# A minibinder along a strand edge of a Trebonia aldolase/citrate lyase family protein

The binder covered an exposed strand edge of its target, an aldolase/citrate lyase family protein from Trebonia sp. On one side of that edge lay a helix bearing leucines and acidic residues, and on the other a sheet face of mixed nonpolar and charged character. All structures and binding outcomes described here came from computation, and none was measured.

Target sequence: MDSEYRPRRTCMSVPASSERFLAKARELAADEVMLDLEDSVAPAAKDTARDLAVGALKAGGWDGRLVAVRINGASTPWAYKDVIAVVEGAPGAVDSLVLPKVTSPSAVSWLDLLLGQAEQVAGLPPGA

Starting sequence of the 70-residue minibinder: RRYLEEDFEIVSVDGIIIAYPKDGRPPVTFNVDDPDAEPTRVERVSPRAYLLTYRVRGEEKADAVVLLPS

Co-folded model of the target and the binder:
Amino acid sequence: MDSEYRPRRTCMSVPASSERFLAKARELAADEVMLDLEDSVAPAAKDTARDLAVGALKAGGWDGRLVAVRINGASTPWAYKDVIAVVEGAPGAVDSLVLPKVTSPSAVSWLDLLLGQAEQVAGLPPGA
Amino acid sequence: RRYLEEDFEIVSVDGIIIAYPKDGRPPVTFNVDDPDAEPTRVERVSPRAYLLTYRVRGEEKADAVVLLPS
């Protein structure tokens, strides 16, 4: 009996490089929206997508939904900037970060530490 | 599709993998962008961080989700 665990198709992923998809995502009836900075965004657009994501987060309109941001992998030169920009630029606006392509526990430890520092700067509690 | 895990029930649809903790914590969503992804394990690796291990066409991969205070 699986009716209580029906798949929840309530998560929607949008490339943060597209202002059109960012605007549309606010109007869809999804429980969670993920703004993607990673595989749906071309390398040449990653800095722009970061800025657009922060702007969309600051603008609001996400009430009643969980908002996630998928950052770039820990071995890339974009990852640390993604974390800092989102947490400090739009404090309290994001419910989770997705770190793709984890190859070592040290990547999670790194992210946890960096988030704590960025949360401190933004005046947020550092999680648990 | 549903996958059994010791501490989670895992649901996978169209490249979205959602882990439902058996202890009543809120679900955790992993967007892996591959509908062929088969979750193999989810574990809570810190008070706010979760690691998903999954397989795509024989290759094992991992993503993490870190929850932020709102």

Binder residues 62 to 68 paired, backbone to backbone, with the target stretch from Asp95 to Val102. Each candidate was made from, and compared with, the best design up to that point, called the parent sequence.

## The paired strand and its surroundings

The first candidate carried Leu67Asn, at a strand position that only grazed target Asp95 and Ser96. Predicted affinity was essentially unchanged, and the parent sequence stayed. Asn67 grazed the same residues, suggesting that the leucine had buried little surface worth keeping.

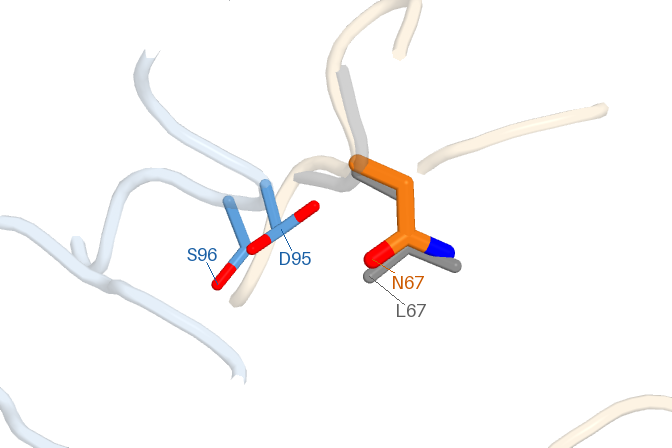
Leu67Asn beside target Asp95 and Ser96, with the old side chain in gray, the new one in orange and target residues in blue. Here and below, any dashes link polar atoms that lie close in one sampled model; some don't hold up in repeat predictions, and the text doesn't count them.

Leu67Met replaced the same lightly engaged leucine with a flexible, unbranched side chain. It performed about like the parent sequence in silico and was not kept. Methionine found no new partner and still only brushed target Asp95 and Ser96.

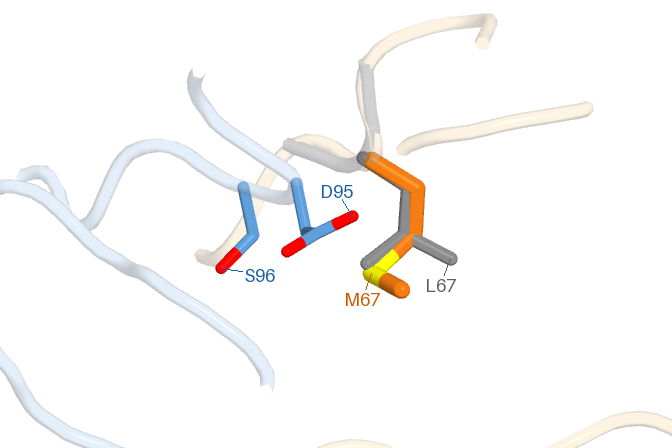
Leu67Met with target Asp95 and Ser96.

Ala64Pro, Leu68Ser and Ser70Asn came together. Binder Ala64 had shared a backbone hydrogen bond with target Leu99. In the binder's tail, Leu68 had paired with target Asp95 and nestled among target Val94, Leu97 and Leu115, while binder Ser70 hardly reached Asp95. Predicted affinity fell sharply, and the candidate was discarded. No bound arrangement could be modelled reliably. Proline lacks the amide hydrogen used in strand pairing, and serine cannot fill a leucine's space, so either could have been responsible.

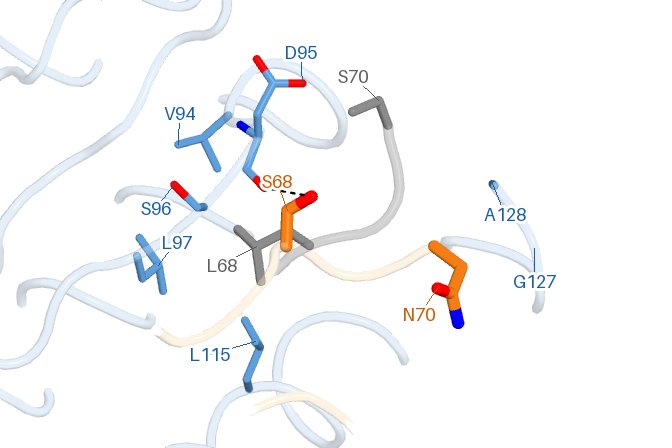
Leu68Ser and Ser70Asn near target Val94, Asp95, Leu97 and Leu115.

Ala62Leu enlarged a strand residue that bonded to the backbone of target Lys101 and Val102 and rested against the valine. Predicted binding held level, so alanine stayed. Leucine made the same contacts, its extra bulk apparently adding little.

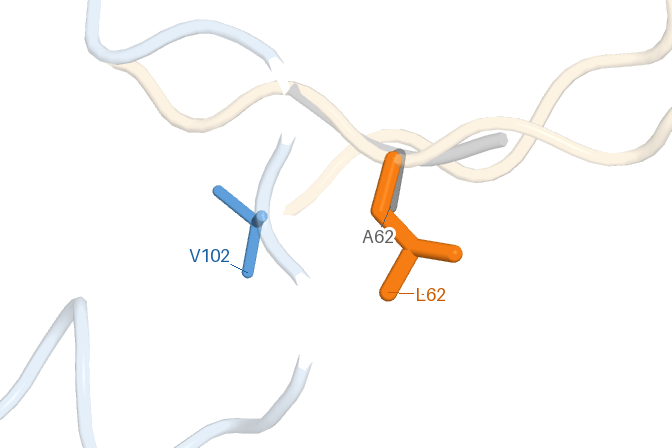
Ala62Leu beside target Val102.

Val65Ile added a carbon to the strand residue lying against target Val98. The candidate was a comparable predicted binder and was not adopted. Ile65 kept that contact. Elsewhere, binder Asn31 replaced Thr29 against target Cys11, and hydrogen bonds to target Glu32 and Arg70 disappeared without evident net cost.

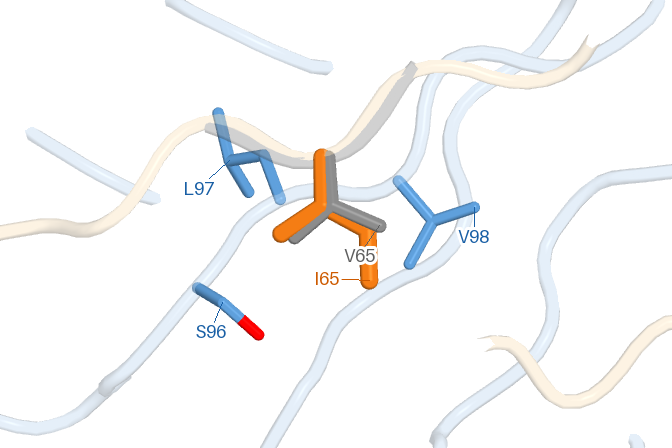
Val65Ile with target Ser96, Leu97 and Val98.

Leu67Ile put a beta-branched residue, generally comfortable in strands, where leucine had skimmed target Asp95 and Ser96. Predicted affinity barely moved, and the parent sequence stood. Ile67 remained peripheral, and contacts gained elsewhere, including a salt bridge from binder Glu9 to target Arg8, brought no clear benefit.

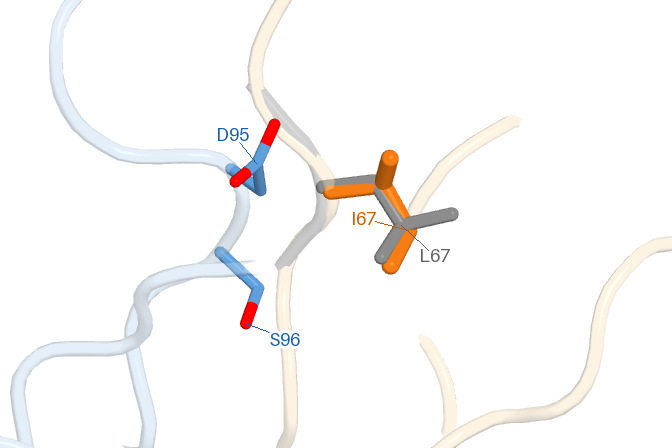
Leu67Ile next to target Asp95 and Ser96.

Glu9Asp shortened an acid on the binder's second strand that had no consistent target partner in the parent sequence. The mutation was neutral in silico and was left behind. Asp9 found no lasting partner either.

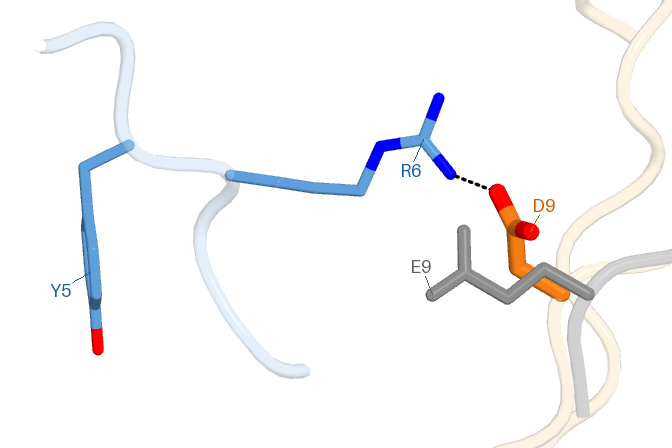
Glu9Asp with target Tyr5 and Arg6.

Ala62Lys introduced a positive charge where alanine had paired with target Lys101 and Val102. Predicted binding was much the same, and alanine was retained. Lysine preserved the pairing and the packing against Val102, as expected if this position worked mainly through its backbone.

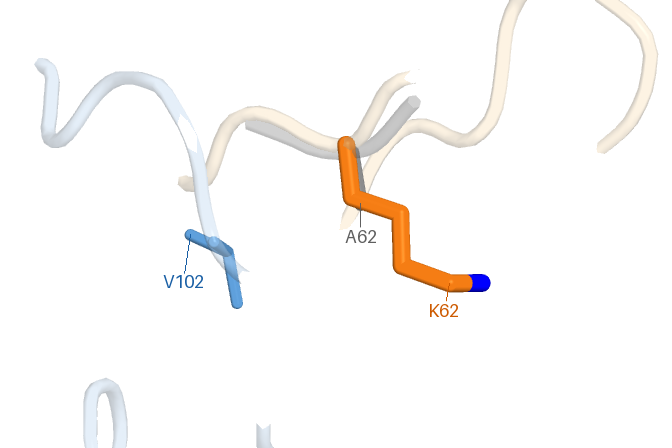
Ala62Lys beside target Val102.

Pro69Leu altered the tail residue that sat against target Pro125 and Gly127. It was predicted neither to boost nor to diminish binding appreciably, and was not kept. Leu69 lost those contacts and only brushed target Glu119, suggesting that the proline's packing mattered little.

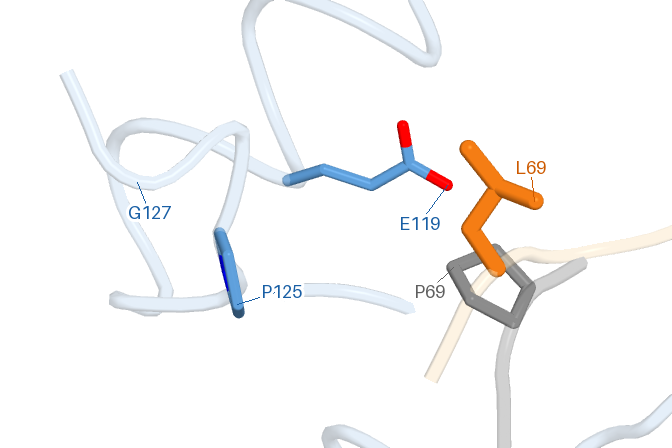
Pro69Leu with target Glu119, Pro125 and Gly127.

Val65Trp placed a large aromatic ring where valine had met target Val98. This candidate was a poorer predicted binder and was rejected. Trp65 still touched Val98 and both contacted and hydrogen-bonded to target Ser96, but binder Ile16 lost its packing against target Cys11. The ring may have wedged the neighbouring surfaces apart, which the smaller isoleucine had apparently avoided.

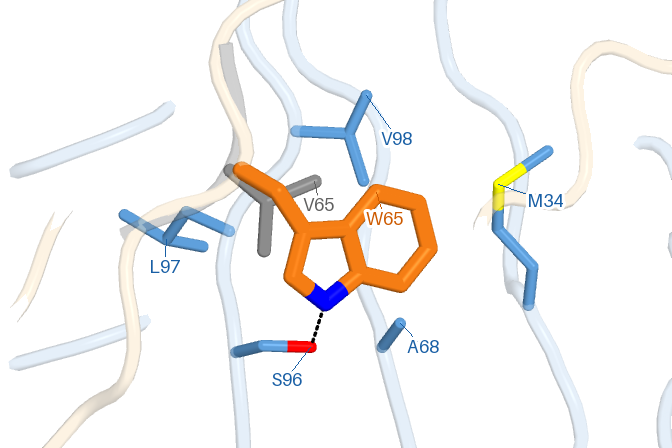
Val65Trp among target Met34, Ala68, Ser96, Leu97 and Val98.

Ala62Trp brought the same ring to the position paired with target Lys101 and Val102. Computed affinity stayed about level, leaving the parent sequence in place. Trp62 reproduced alanine's contacts, as leucine and lysine had, so the side chain here probably had room to extend into solvent.

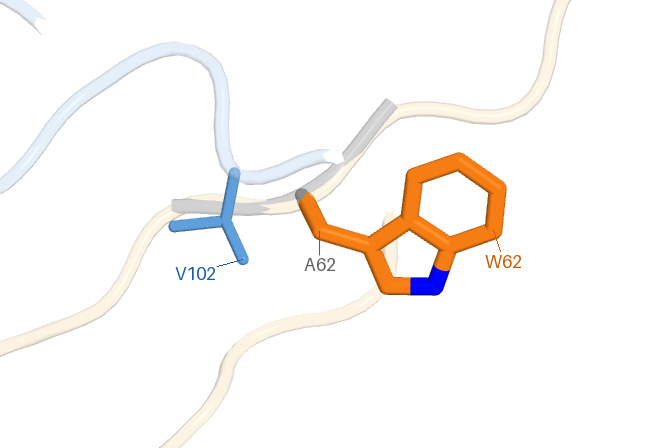
Ala62Trp beside target Val102.

Leu51Glu put an acid on the binder's sixth strand, where leucine had leaned on target Val102. The candidate roughly matched the parent sequence in silico and was not carried forward. Glu51 scarcely reached the valine, implying that this hydrophobic contact was dispensable.

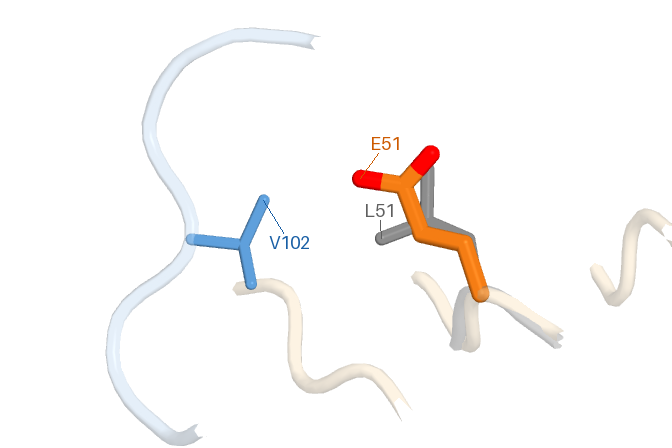
Leu51Glu with target Val102.

## The target helix and the adjoining strand edge

Val66Leu lengthened a binder strand residue that paired with target Leu97 and touched Leu111 and Leu115 on the target helix. Predicted affinity rose, and this candidate became the parent sequence. The leucine kept those interactions and also reached target Asp112, while binder Leu68 exchanged contact with target Val94 for Ser96. The longer side chain probably filled the space between strand and helix more completely.

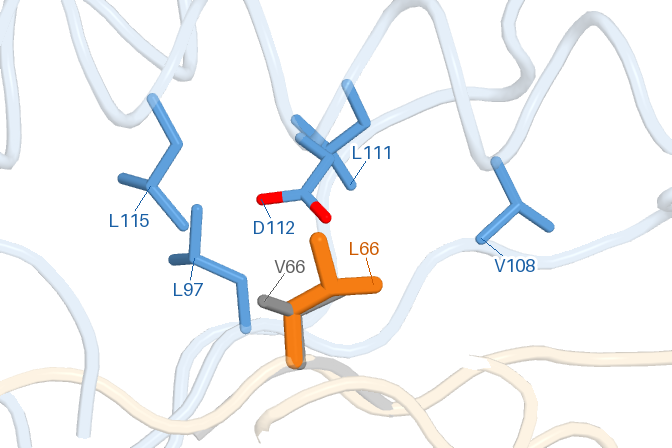
Val66Leu with target Leu97, Val108, Leu111, Asp112 and Leu115.

Ala64Met extended the nearby strand residue whose contact had been backbone pairing with target Leu99. It underperformed in silico and was dropped. Met64 kept the pairing and packed against target Leu99, Val108 and Leu111, but target Asp112 lost both its contact with binder Leu66 and a hydrogen bond from binder Ser46. Methionine may have crowded the helix, gaining local packing at the expense of the wider fit.

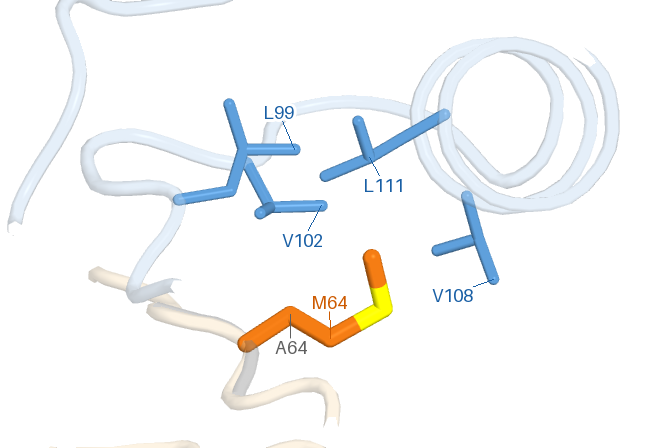
Ala64Met among target Leu99, Val102, Val108 and Leu111.

Arg48Tyr changed a binder loop residue that formed salt bridges with target Asp112 and Glu119 and lay against target Leu115, Gly127 and Ala128. The mutation was predicted to diminish binding, so arginine stayed. Tyr48 retained only the Gly127 and Ala128 contacts, and the hydrogen bond from binder Ser46 was lost too. A neutral ring presumably could not replace a positive charge beside this acidic helix.

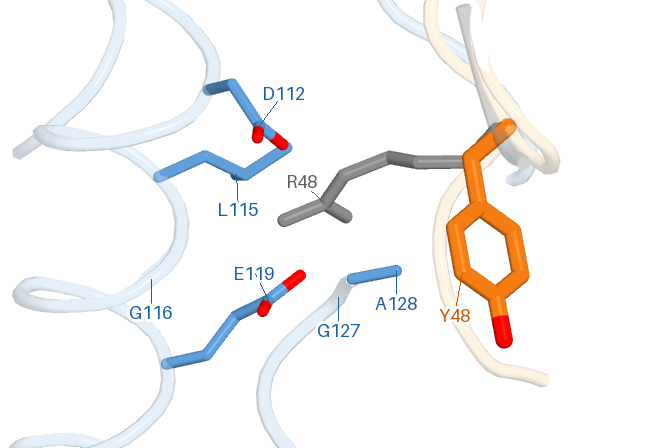
Arg48Tyr with target Asp112, Leu115, Glu119, Gly127 and Ala128.

Leu67Ile recurred, now alongside Val66Leu, with binder Leu67 lightly touching target Asp95, Ser96 and Gly127. Predicted affinity showed no real change, and the mutation was not retained. Ile67 merely skirted Asp95 and Ser96, consistent with a position at the margin of the interface.

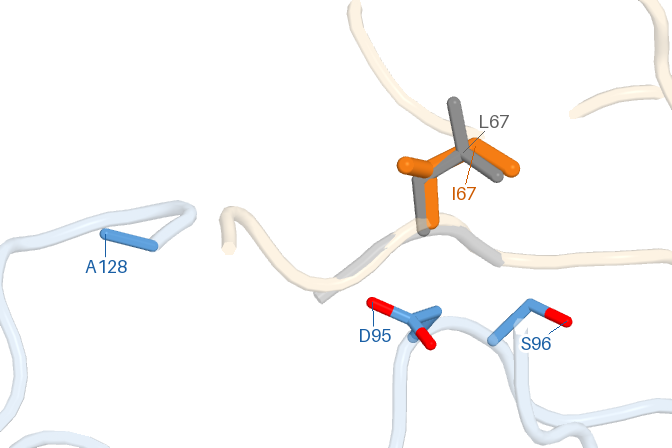
Leu67Ile near target Asp95, Ser96 and Ala128.

Arg2Met, Asp63Asn and Leu68Asp were combined. Binder Arg2, on the first strand, had no regular target contact, and binder Asp63 touched target Pro100 and bonded to the backbone of target Lys101. Binder Leu68 packed against target Asp95, Ser96, Leu97 and Leu115. The result was a poorer predicted binder, and the parent sequence stood. Met2 remained unengaged and Asn63 kept the aspartate's contacts, whereas Asp68 retained only backbone pairing with Asp95. Losing hydrophobic packing while placing one acid beside another seemed the likeliest cause, although Leu68Asp was never tested alone.

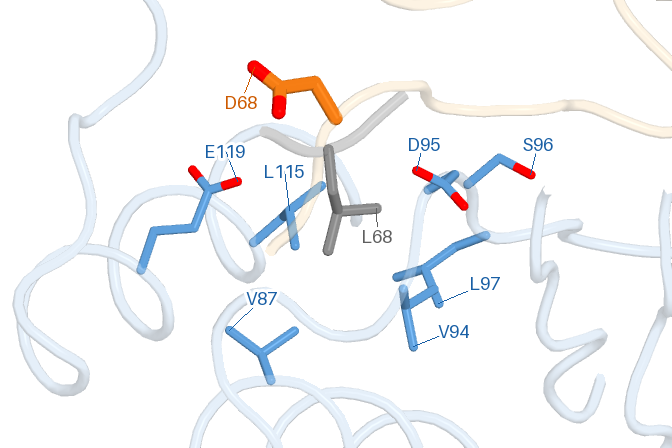
Leu68Asp with target Val94, Asp95, Ser96, Leu97 and Leu115.

## The sheet face and the target's N-terminal loop

Asp33Gln neutralized a binder loop residue that made a salt bridge with target Arg70 but also sat near the like charge of target Asp36. It outperformed the parent sequence in silico and was carried forward with Val66Leu. Gln33 hydrogen-bonded to target Ser13 and Arg70 and lay against target Met34. The amide plausibly relieved repulsion while preserving a polar link to the arginine.

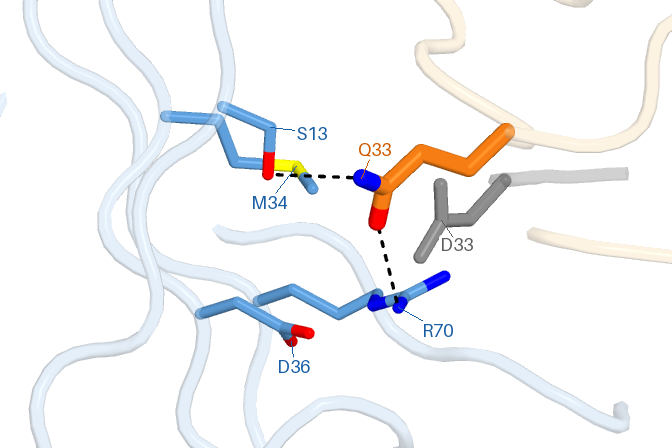
Asp33Gln among target Ser13, Met34, Asp36 and Arg70.

Val13Asp, Thr29Ile and Asp34Glu arrived in one candidate. Binder Val13, on the second strand, and binder Asp34, in a loop, had no persistent target contacts. Binder Thr29, on the fourth strand, hydrogen-bonded to target Arg9 and Glu32 and packed against target Cys11 and Glu32. Predicted affinity rose, and all three mutations were kept. Asp13 formed a salt bridge with target Arg8, Ile29 kept the packing without the hydrogen bonds, and Glu34 stayed unengaged. Binder Pro27 also lost contact with target Arg9. The new charge pair, the more hydrophobic packing or both may have helped, but their contributions were not separated.

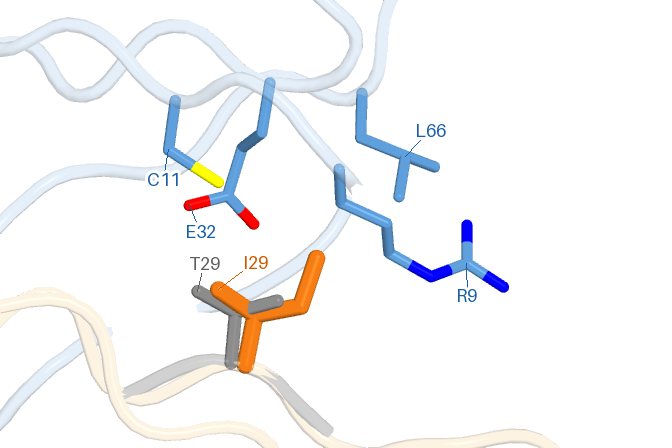
Thr29Ile with target Arg9, Cys11, Glu32 and Leu66.

## The interface as a whole

The best design carried Val13Asp, Thr29Ile, Asp33Gln, Asp34Glu and Val66Leu, and was a far better predicted binder than the starting design. Gln33 no longer showed steady target contacts in this complex, so its earlier hydrogen bonds were an uncertain explanation for its benefit.

Final sequence: RRYLEEDFEIVSDDGIIIAYPKDGRPPVIFNVQEPDAEPTRVERVSPRAYLLTYRVRGEEKADAVLLLPS

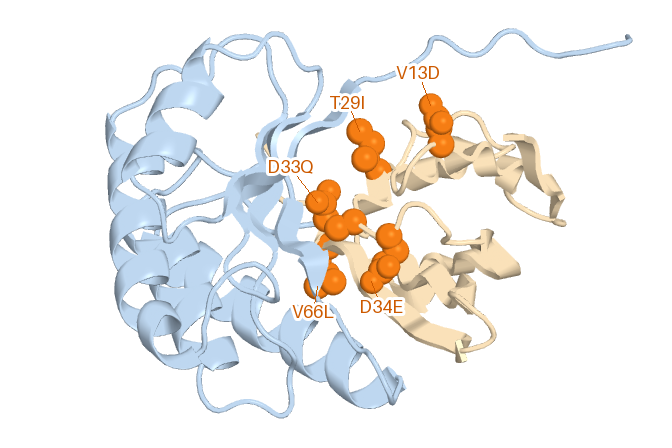
The whole final complex, with the target in pale blue, the binder in pale orange and side chains that differ from the start as orange spheres.

The predictions favored a binder that paired with the target's strand edge through the backbone of positions 62, 64, 66 and 68. Toward the helix, they favored leucines at binder positions 66 and 68 and an arginine at 48 facing target Asp112 and Glu119. Across the sheet face and N-terminal loop, they preferred neutral glutamine to aspartate at binder position 33. They also supported, though only as a group with binder Glu34, an acid at 13 facing target Arg8 and isoleucine at 29 against target Cys11.

Binder positions 9, 51, 62, 67 and 69 tolerated the substitutions tried without predicted gain. Position 64 fared best as alanine and 65 as valine or isoleucine. The predictions argued against greater bulk at either, against losing the charge at 48 and, from combined mutations only, against proline in the paired strand or a small polar or acidic residue at 68.